A binder for this site on the HTH hxlR-type domain-containing protein from Actinomycetes faced a mixed chemical problem. The surface ran from the end of a helix into a long loop, where glycines and prolines left backbone and small nonpolar patches exposed among aspartates, arginines and a tyrosine. An antibody Fv had to accommodate all of these within a small area.

The target sequence was: MPRRSYDQYCAVARALDAVGERWSLLIVRELLGGPRRYTDLHADLPGVSTDILATRLKQLEGEGLVERRRLERPANATVYELTPRGAELRPVVEALARWGGPDLGDPRPTDAVREHWYTAVDS

The starting Fv was: VH: QVQLVQSGAEVKKPGASVKVSCKASGYLAFLQLIHWVRQAPGQGLEWMGYIIMANSYTKYNEKFKGKATMTSDTSASTAYMELSSLRSDDTAVYYCARLTRSRYNGSSYWGQGTTVTVSS VL: DIVMTQSPSTLSASVGDRVTITCKASQSISNRLAWYQQKPGKAPKLLISDAGKLQSGVPSRFSGSGSGTEFTLTISSLQPDDFATYFCQQKYSTSFTFGQGTKLEIK

Predicted structure:
């Protein structure tokens, strides 16, 4: 079922109502670099099912954080893109990286690696 | 897997500054979180802080704020620590280390240490 | 700050002895304790993580135990290579702290 509100009068709770679902902030991370096709998003979110990715994208669209856009000819492709409100999540993603850094050990053999995860825009 | 190589020994006079380097090599070395640890002669290990090389975020032990400045050069996979306004009690071996809280792959990697001697 | 207190400060022992070094934390740190060995002029070497997890290449005569506030490092039969200084270190917080060290000397 879609997650409902925490029903807390708290700005943190409101933020989590919008982006607190599993995968949601990782999808935002993938869109910080610009528009992406669904299949490219899916490839760079290893382990997400197509059902879950589609659900999260729809939820983020409903929150006004992500929009779908059709590219003009000759590409004729649908891409997902952060709205201006969605792009304001950049400092949130960066804060998570700072908080998580002390827990980043050696890469596990099963870890996926994508170089663009580490060339974060603006340090 | 990660190797840390530090700059050579330094002899300084009181009031001077010194900048110690720590070059990381190995797989994904540029991503490492580098801790600085000092050891005064005959004494134990004292944590000074860390820097996340990828984004230059730092956390300092409060004791060393104003004394130590940590920076990084991600493209060179190198962390730096500068000590300012040196005093004789800053004489110590300074280590860089990749330490971690991880429960999964929590190996530690240490540089060889850099001896800083402050004498008049 | 989480204060780590080791005992004893110095320990004299002979080859073949069983020795125990204690580390106490000023608050509970769960099992988030590491033990290091350091020889003169060398960087510390990690022996044990998470109270009892022996690191690769470390002899099985080393063992660790404890949780909460009290931890022990045991060497079951001392070898000549084991005479060194030993430190505990908490990794419960991101502001790491070390014990003051225990110097293990030949009797």
């Amino acid at each position: 079922m879609p997650r409902r509100s925490y029903d807390q009068y708290c700005a943190v709770a409101r933020a989590l109502d919008a982006v607190g679902e599993r995968w949601s902030l990782l999808i935002v991370r993938e869109l910080l670099g610009g528009p992406r096709r669904y299949t490219d998003l899916h490839a760079d979110l290893p382990g997400v099912s197509t059902d879950i990715l589609a659900t999260r994208l729809k939820q983020l669209e409903g929150e006004g954080l992500v929009e779908r856009r059709r590219l003009e000819r000759p590409a004729n492709a649908t891409v997902y893109e952060l709205t201006p409100r969605g792009a304001e999540l950049r400092p949130v993603v960066e804060a998570l990286a700072r908080w998580g850094g002390p827990d980043l050990g050696d890469p596990r053999p099963t870890d996926a690696v994508r170089e663009h995860w580490y060339t974060a825009v603006d340090s | 897997q990660v190797q840390l190589v530090q700059s050579g020994a330094e002899v300084k006079k009181p009031g001077a500054s010194v900048k110690v380097s720590c070059k990381a090599s190995g797989y994904l070395a540029f991503l490492q979180l580098i801790h600085w640890v000092r050891q005064a002669p005959g004494q134990g290990l004292e944590w000074m802080g860390y820097i996340i090389m990828a984004n230059s975020y730092t956390k300092y032990n409060e004791k060393f704020k104003g004394k130590a400045t940590m920076t990084s050069d991600t493209s060179a996979s190198t962390a730096y620590m500068e000590l300012s306004s040196l005093r004789s009690d800053d004489t110590a071996v300074y280590y860089c280390a990749r330490l971690t809280r991880s429960r999964y792959n929590g190996s530690s990697y240490w540089g060889q240490g850099t001896t800083v001697t402050v004498s008049s | 700050d989480i204060v780590m207190t080791q005992s004893p400060s110095t320990l004299s022992a002979s080859v073949g002895d069983r020795v125990t070094i204690t580390c106490k934390a000023s608050q509970s740190i769960s099992n988030r304790l590491a033990w290091y060995q350091q020889k003169p002029g060398k960087a510390p070497k990690l022996l044990i993580s998470d109270a009892g997890k022996l690191q690769s290449g470390v002899p099985s005569r080393f063992s660790g135990s404890g949780s909460g506030t009290e931890f022990t490092l045991t060497i079951s039969s001392l070898q000549p290579d084991d005479f060194a200084t030993y430190f505990c270190q908490q990794k419960y917080s991101t502001s790491f702290t070390f014990g003051q060290g225990t110097k293990l000397e030949i009797k």

Every structure and binding outcome described here came from computational prediction, and none was measured. Antibody residues carry the prefix VH or VL, and residues without a prefix belong to the target. Numbering is sequential along each chain and follows no antibody scheme.

In the starting model, CDR-H1 lay against P107, V113 and Y118, CDR-H2 faced the helix around R98, and CDR-H3 followed the chain from P102 to R108. Each variant was compared with its parent, the best design up to that point.

## Variant 1: VH N55→L

The mutation VH N55→L in CDR-H2 was predicted to stabilize the complex. The asparagine had only grazed R98, whereas leucine rested against E94, A97 and R98. Elsewhere, VH F30 gained contact with E115, and VH N105 lost a hydrogen bond to the D106 backbone. Leucine probably suited the alanine methyl group and the hydrocarbon stems of the charged residues, which can form a nonpolar patch together. This variant became the parent.

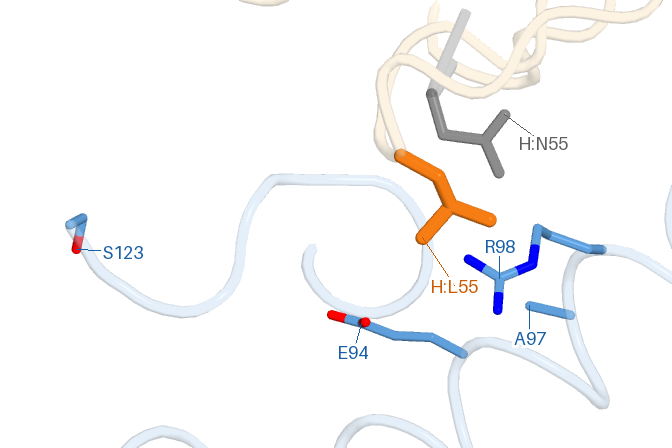
VH N55→L is shown near E94, A97 and R98, with the old side chain gray, the new one orange and target residues blue. Dashes in these pictures mark polar contacts in a single prediction; the text follows the consensus of the predictions, so the two can differ.

## Variant 2: VH R101→K

With VH R101→K in CDR-H3, predicted affinity decreased. Lysine kept the main-chain hydrogen bond with P102, the packing against P102 and D103, and the salt bridge to D103, so the contacts did not explain the loss. Arginine's flat guanidinium group may have met the carboxylate with better geometry, and arginine was retained.

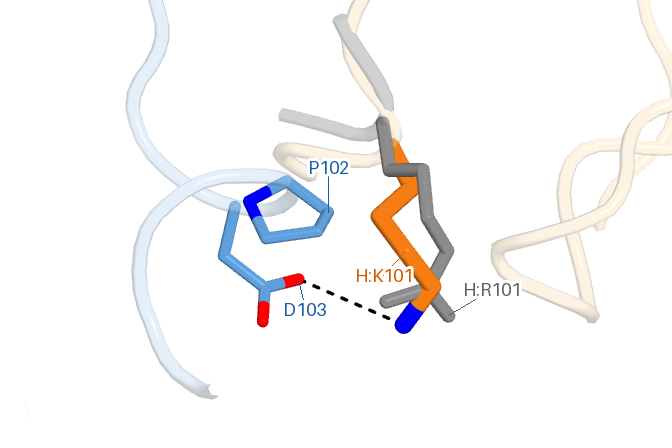
VH R101→K is shown beside P102 and D103.

## Variant 3: VH A54→Q

VH A54→Q in CDR-H2 was predicted to be neutral. Both side chains lay against Y118, and the contact between VH F30 and E115 disappeared. The longer side chain apparently fitted, but its amide found no hydrogen-bonding partner on the target. The parent stayed unchanged.

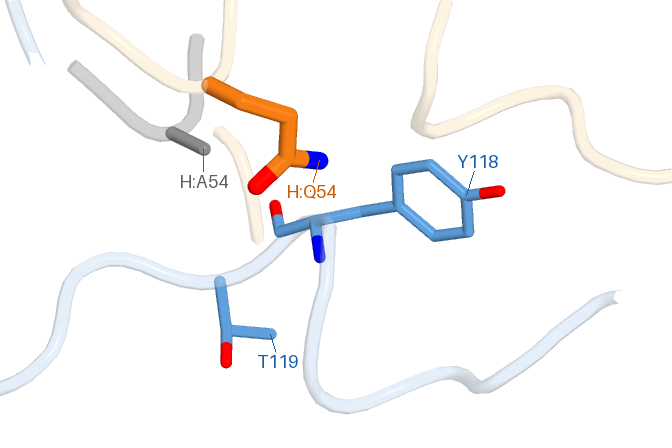
VH A54→Q is shown with Y118 and T119.

## Variant 4: VH I52→Q

After VH I52→Q in CDR-H2, the modelled interaction got stronger. Isoleucine had simply leaned on R98. Glutamine preserved that contact and added a hydrogen bond to the backbone of A97, although VH F30 lost its contact with E115. Carbonyls near the end of a helix often have spare capacity to accept a hydrogen bond, and reaching one plausibly accounted for the gain. The mutation was carried forward alongside VH L55.

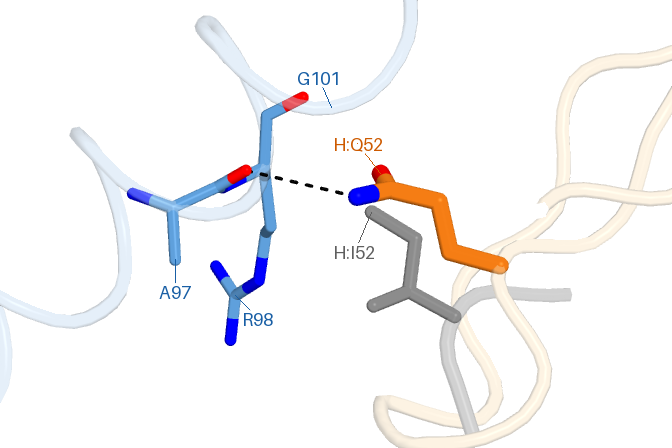
VH I52→Q is shown next to A97, R98 and G101.

## Variant 5: VH R101→H and VH Y109→V

The CDR-H3 pair VH R101→H and VH Y109→V scored far below the parent and was not kept. Before mutation, VH R101 had formed a salt bridge with D103, and VH Y109 had covered D106 and hydrogen-bonded to it. The variant could not be placed reliably on the target, so its contacts were unknown. Histidine is short and mostly uncharged, and valine has no hydroxyl, so both aspartates may have lost partners. The share of each mutation could not be separated.

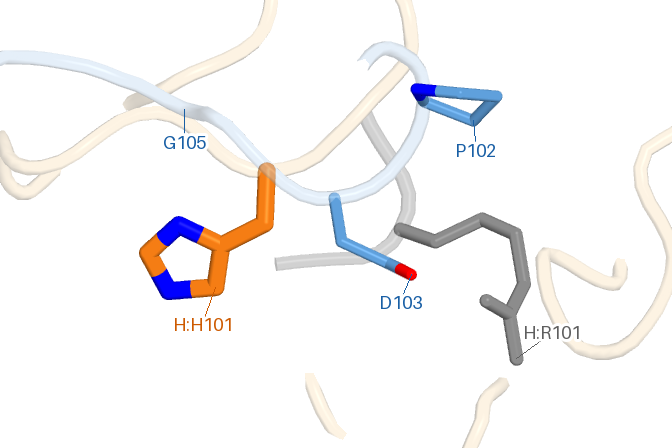
VH R101→H is laid onto the parent's pose, near P102, D103 and G105.

## Variant 6: VH Q52→E and VH S102→Y

Together, VH Q52→E and VH S102→Y were predicted to destabilize the complex. Glutamate remained against R98 but lost the bond to A97, as expected of a carboxylate with no hydrogen to donate. In CDR-H3, serine had skimmed P102 through G105, while tyrosine pressed against D103, G105 and R108 and hydrogen-bonded to R108. VH S107 also gained a backbone hydrogen bond to D106. Despite these additions, one or both mutations carried a cost, and neither was retained.

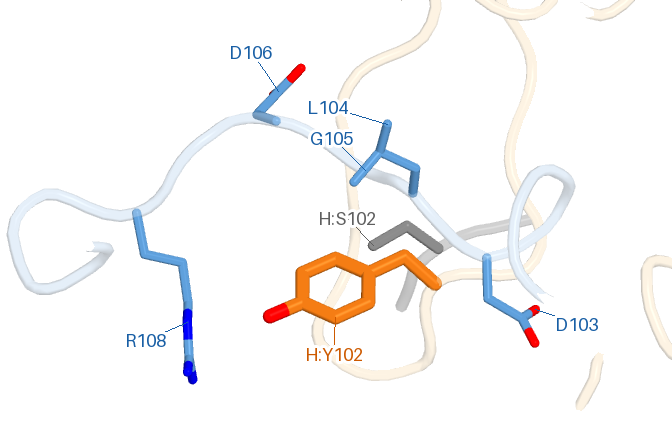
VH S102→Y is shown among D103, G105, D106 and R108.

## Variant 7: VH S107→K

VH S107→K in CDR-H3 left predicted affinity about the same. Serine's hydrogen bond to D106 gave way to a glancing contact, and VH N105 lost its main-chain bond with that aspartate. Lysine formed no salt bridge, though a general attraction between the charges may have offset the losses. Serine stayed in the parent.

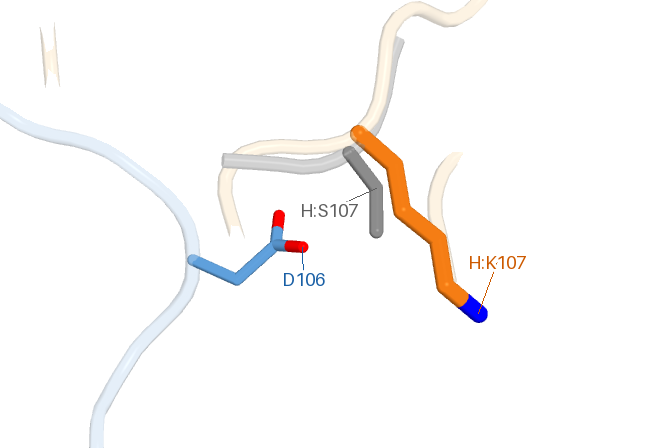
VH S107→K is shown beside D106.

## Variant 8: VH L28→D

In CDR-H1, VH L28→D was predicted to be deleterious. Leucine had made a hydrophobic contact with V113, whereas aspartate lost it and merely brushed P107. A short, strongly hydrated carboxylate was probably a poor match for this nonpolar part of the loop. Leucine was kept.

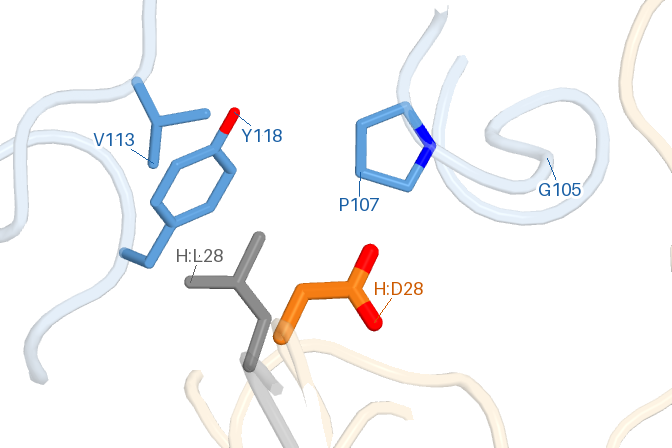
VH L28→D is shown with P107, V113 and Y118.

## Variant 9: VH Q52→D

The variant carrying VH Q52→D scored below the parent. Aspartate scarcely reached A97, giving up both the backbone hydrogen bond and the contact with R98. The nearby positive charge did not rescue it. This result agreed with the glutamate variant in suggesting that the position needed both reach and a donor, and glutamine remained.

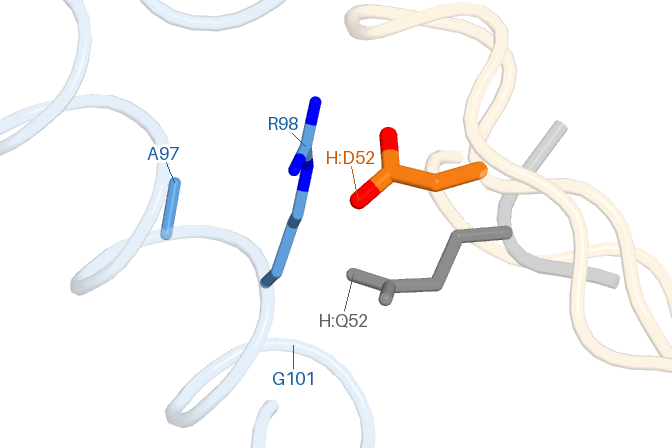
VH Q52→D is shown facing A97, R98 and G101.

## Variant 10: VH L33→D and VH Y104→D

When VH L33→D in CDR-H1 was combined with VH Y104→D in CDR-H3, predicted affinity decreased sharply. In the parent, the leucine had covered G101 and P102, and the tyrosine had lain against R108. No dependable binding arrangement emerged for the variant. Losing packing surface while adding negative charge near D103 and D106 was a plausible cause, but this pair alone could not assign it to either mutation. The parent was unchanged.

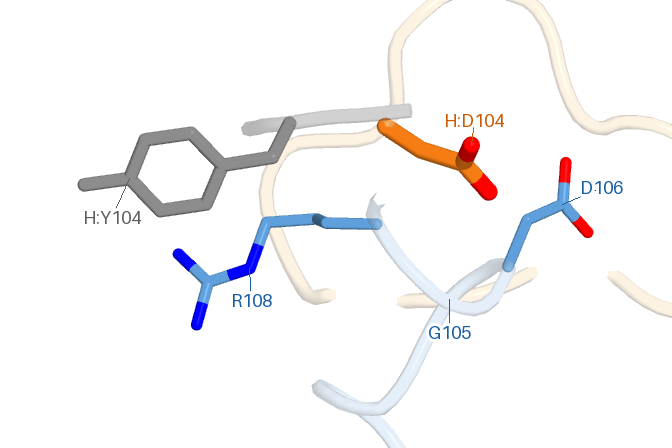
VH Y104→D is laid onto the parent's pose, near G105, D106 and R108.

## Variant 11: VH S102→F

VH S102→F made the modelled interaction weaker. Like the earlier tyrosine, phenylalanine replaced serine's faint contacts with packing against D103, G105 and R108, although it could not hydrogen-bond to the arginine. The added contacts did not explain the decline. A bulky ring may have strained the loop or shielded polar groups from water, which would fit both aromatic variants. Serine was retained.

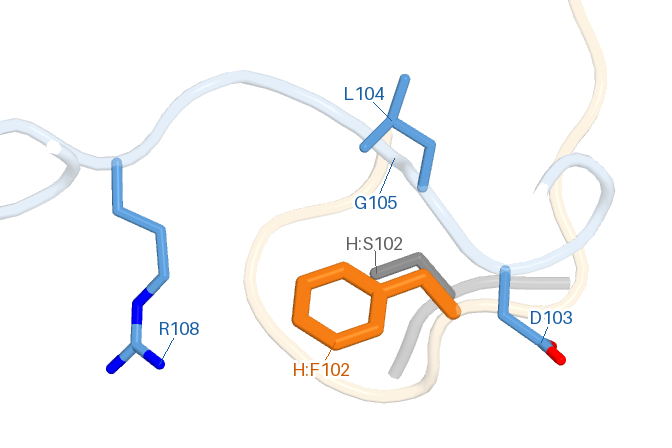
VH S102→F is shown among D103, L104, G105 and R108.

## Variant 12: VH Y57→Q

VH Y57→Q in CDR-H2 was predicted to destabilize the complex and was set aside. Glutamine still met R98, as tyrosine had, while VH Q52 lost its own contact with that residue. An aromatic ring offers an arginine a broad, flat surface, which a flexible amide side chain may have replaced poorly.

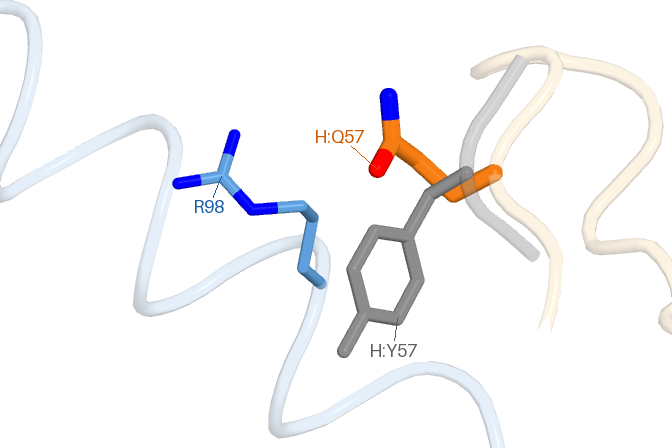
VH Y57→Q is shown next to R98.

## Variant 13: VH A54→Y and VH Y57→H

With VH A54→Y and VH Y57→H, both in CDR-H2, predicted affinity increased. Alanine had been at the edge of contact with Y118 in this parent, and tyrosine now settled against it. Histidine kept a ring on R98, although VH Q52 no longer rested on that arginine. Aromatic packing with Y118 was a reasonable explanation, but neither mutation was tested alone, so the credit belonged to the pair. Both entered the new parent.

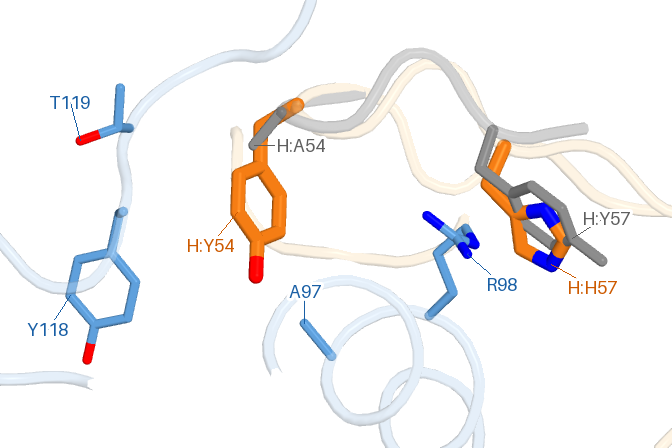
VH A54→Y and VH Y57→H are shown with A97, R98, Y118 and T119.

## Variant 14: VH L33→D

On its own, VH L33→D scored about level with the parent and was not adopted. Aspartate made only marginal contact with G101 and P102, which leucine had covered. Meanwhile, VH Q52 moved its hydrogen bond from the backbone of A97 to that of R98 and regained packing there, perhaps in compensation. The large loss in variant 10 therefore seemed to involve VH Y104→D, alone or in combination, although the two parents differed.

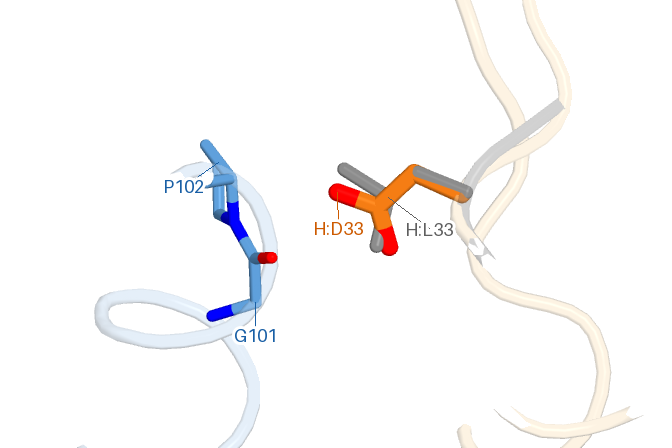
VH L33→D is shown beside G101 and P102.

## Variant 15: VH Q52→W and VH Y54→M

The combination of VH Q52→W and VH Y54→M was predicted to be strongly deleterious. Tryptophan lay against G101 and L104 and made no hydrogen bond to A97. Methionine still touched Y118, but without a ring. The lost bond, the bulk of the indole and the lost aromatic pairing could each have contributed. Neither mutation was carried forward.

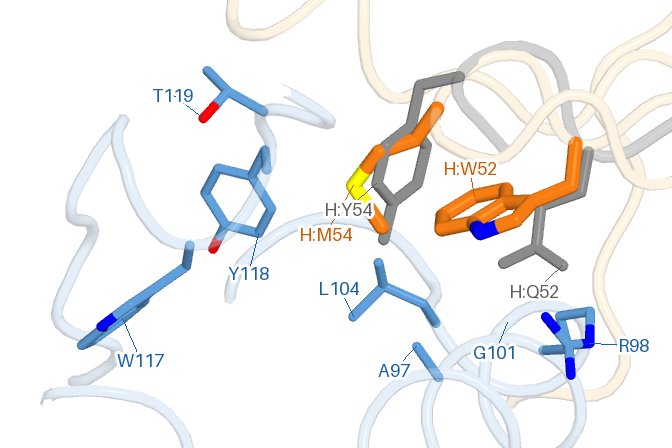
VH Q52→W and VH Y54→M are shown with A97, G101, L104 and Y118.

## Variant 16: VH Y104→W

After VH Y104→W in CDR-H3, the modelled interaction was essentially unchanged. Tyrosine had spanned R108 and P109, whereas tryptophan engaged only R108. Elsewhere, VH T74 gained contact with A120, and VH R98 formed a hydrogen bond to the G105 backbone. Either ring apparently served as a surface for R108, and tyrosine stayed.

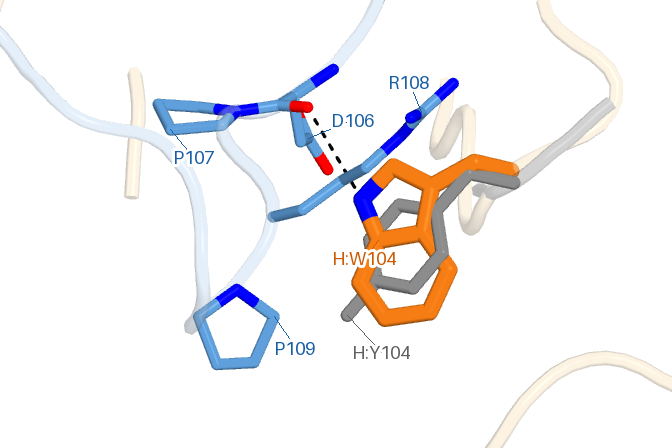
VH Y104→W is shown along D106, P107, R108 and P109.

## The resulting Fv

The best design was variant 13, which carried VH I52→Q, VH A54→Y, VH N55→L and VH Y57→H, all in CDR-H2. It scored far above the starting Fv, and its interface was predicted with moderate confidence.

Its sequence was: VH: QVQLVQSGAEVKKPGASVKVSCKASGYLAFLQLIHWVRQAPGQGLEWMGYIQMYLSHTKYNEKFKGKATMTSDTSASTAYMELSSLRSDDTAVYYCARLTRSRYNGSSYWGQGTTVTVSS VL: DIVMTQSPSTLSASVGDRVTITCKASQSISNRLAWYQQKPGKAPKLLISDAGKLQSGVPSRFSGSGSGTEFTLTISSLQPDDFATYFCQQKYSTSFTFGQGTKLEIK

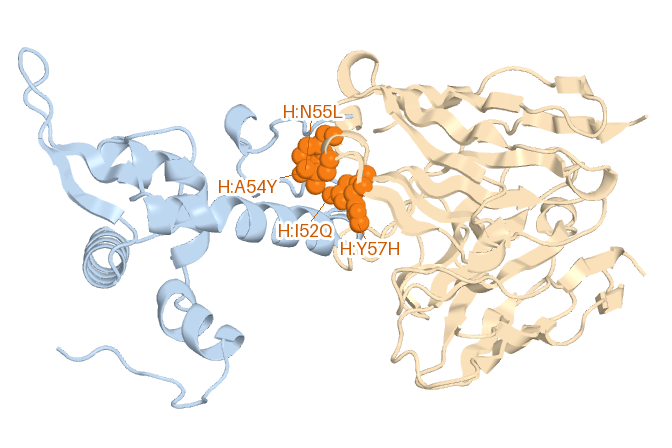
The whole final complex is shown with the target pale blue, the binder pale orange and the side chains that differ from the start as orange spheres.

## What the predictions favored

Along the helix, the predictions favored a nonpolar leucine at VH 55 and a glutamine at VH 52, long enough to donate a hydrogen bond to the target backbone. They also favored rings at VH 57 against R98 and at VH 54 against Y118, though the latter was supported only by paired mutations. VH F30 and VH L31 also covered Y118, and a hydrophobic side chain at VH 28 suited V113. VH L33, VH Y50 and VL T94 surrounded P102, with VH 33 tolerating aspartate.

The acidic stretch was held by cations and hydrogen-bond donors. Arginine was preferred to lysine at VH 101 for D103, VH R98 and VH Y109 engaged D106, and VH T100 bonded to the neighbouring backbone. An aromatic residue at VH 104 suited R108.

The predictions argued against acidic residues at VH 28 and VH 52, and possibly at VH 104, against large rings at VH 102, and against replacing VH R101 and VH Y109 together. Extra contact alone did not reliably raise predicted affinity, which appeared to depend on matching each side chain's length and chemistry to the group it faced.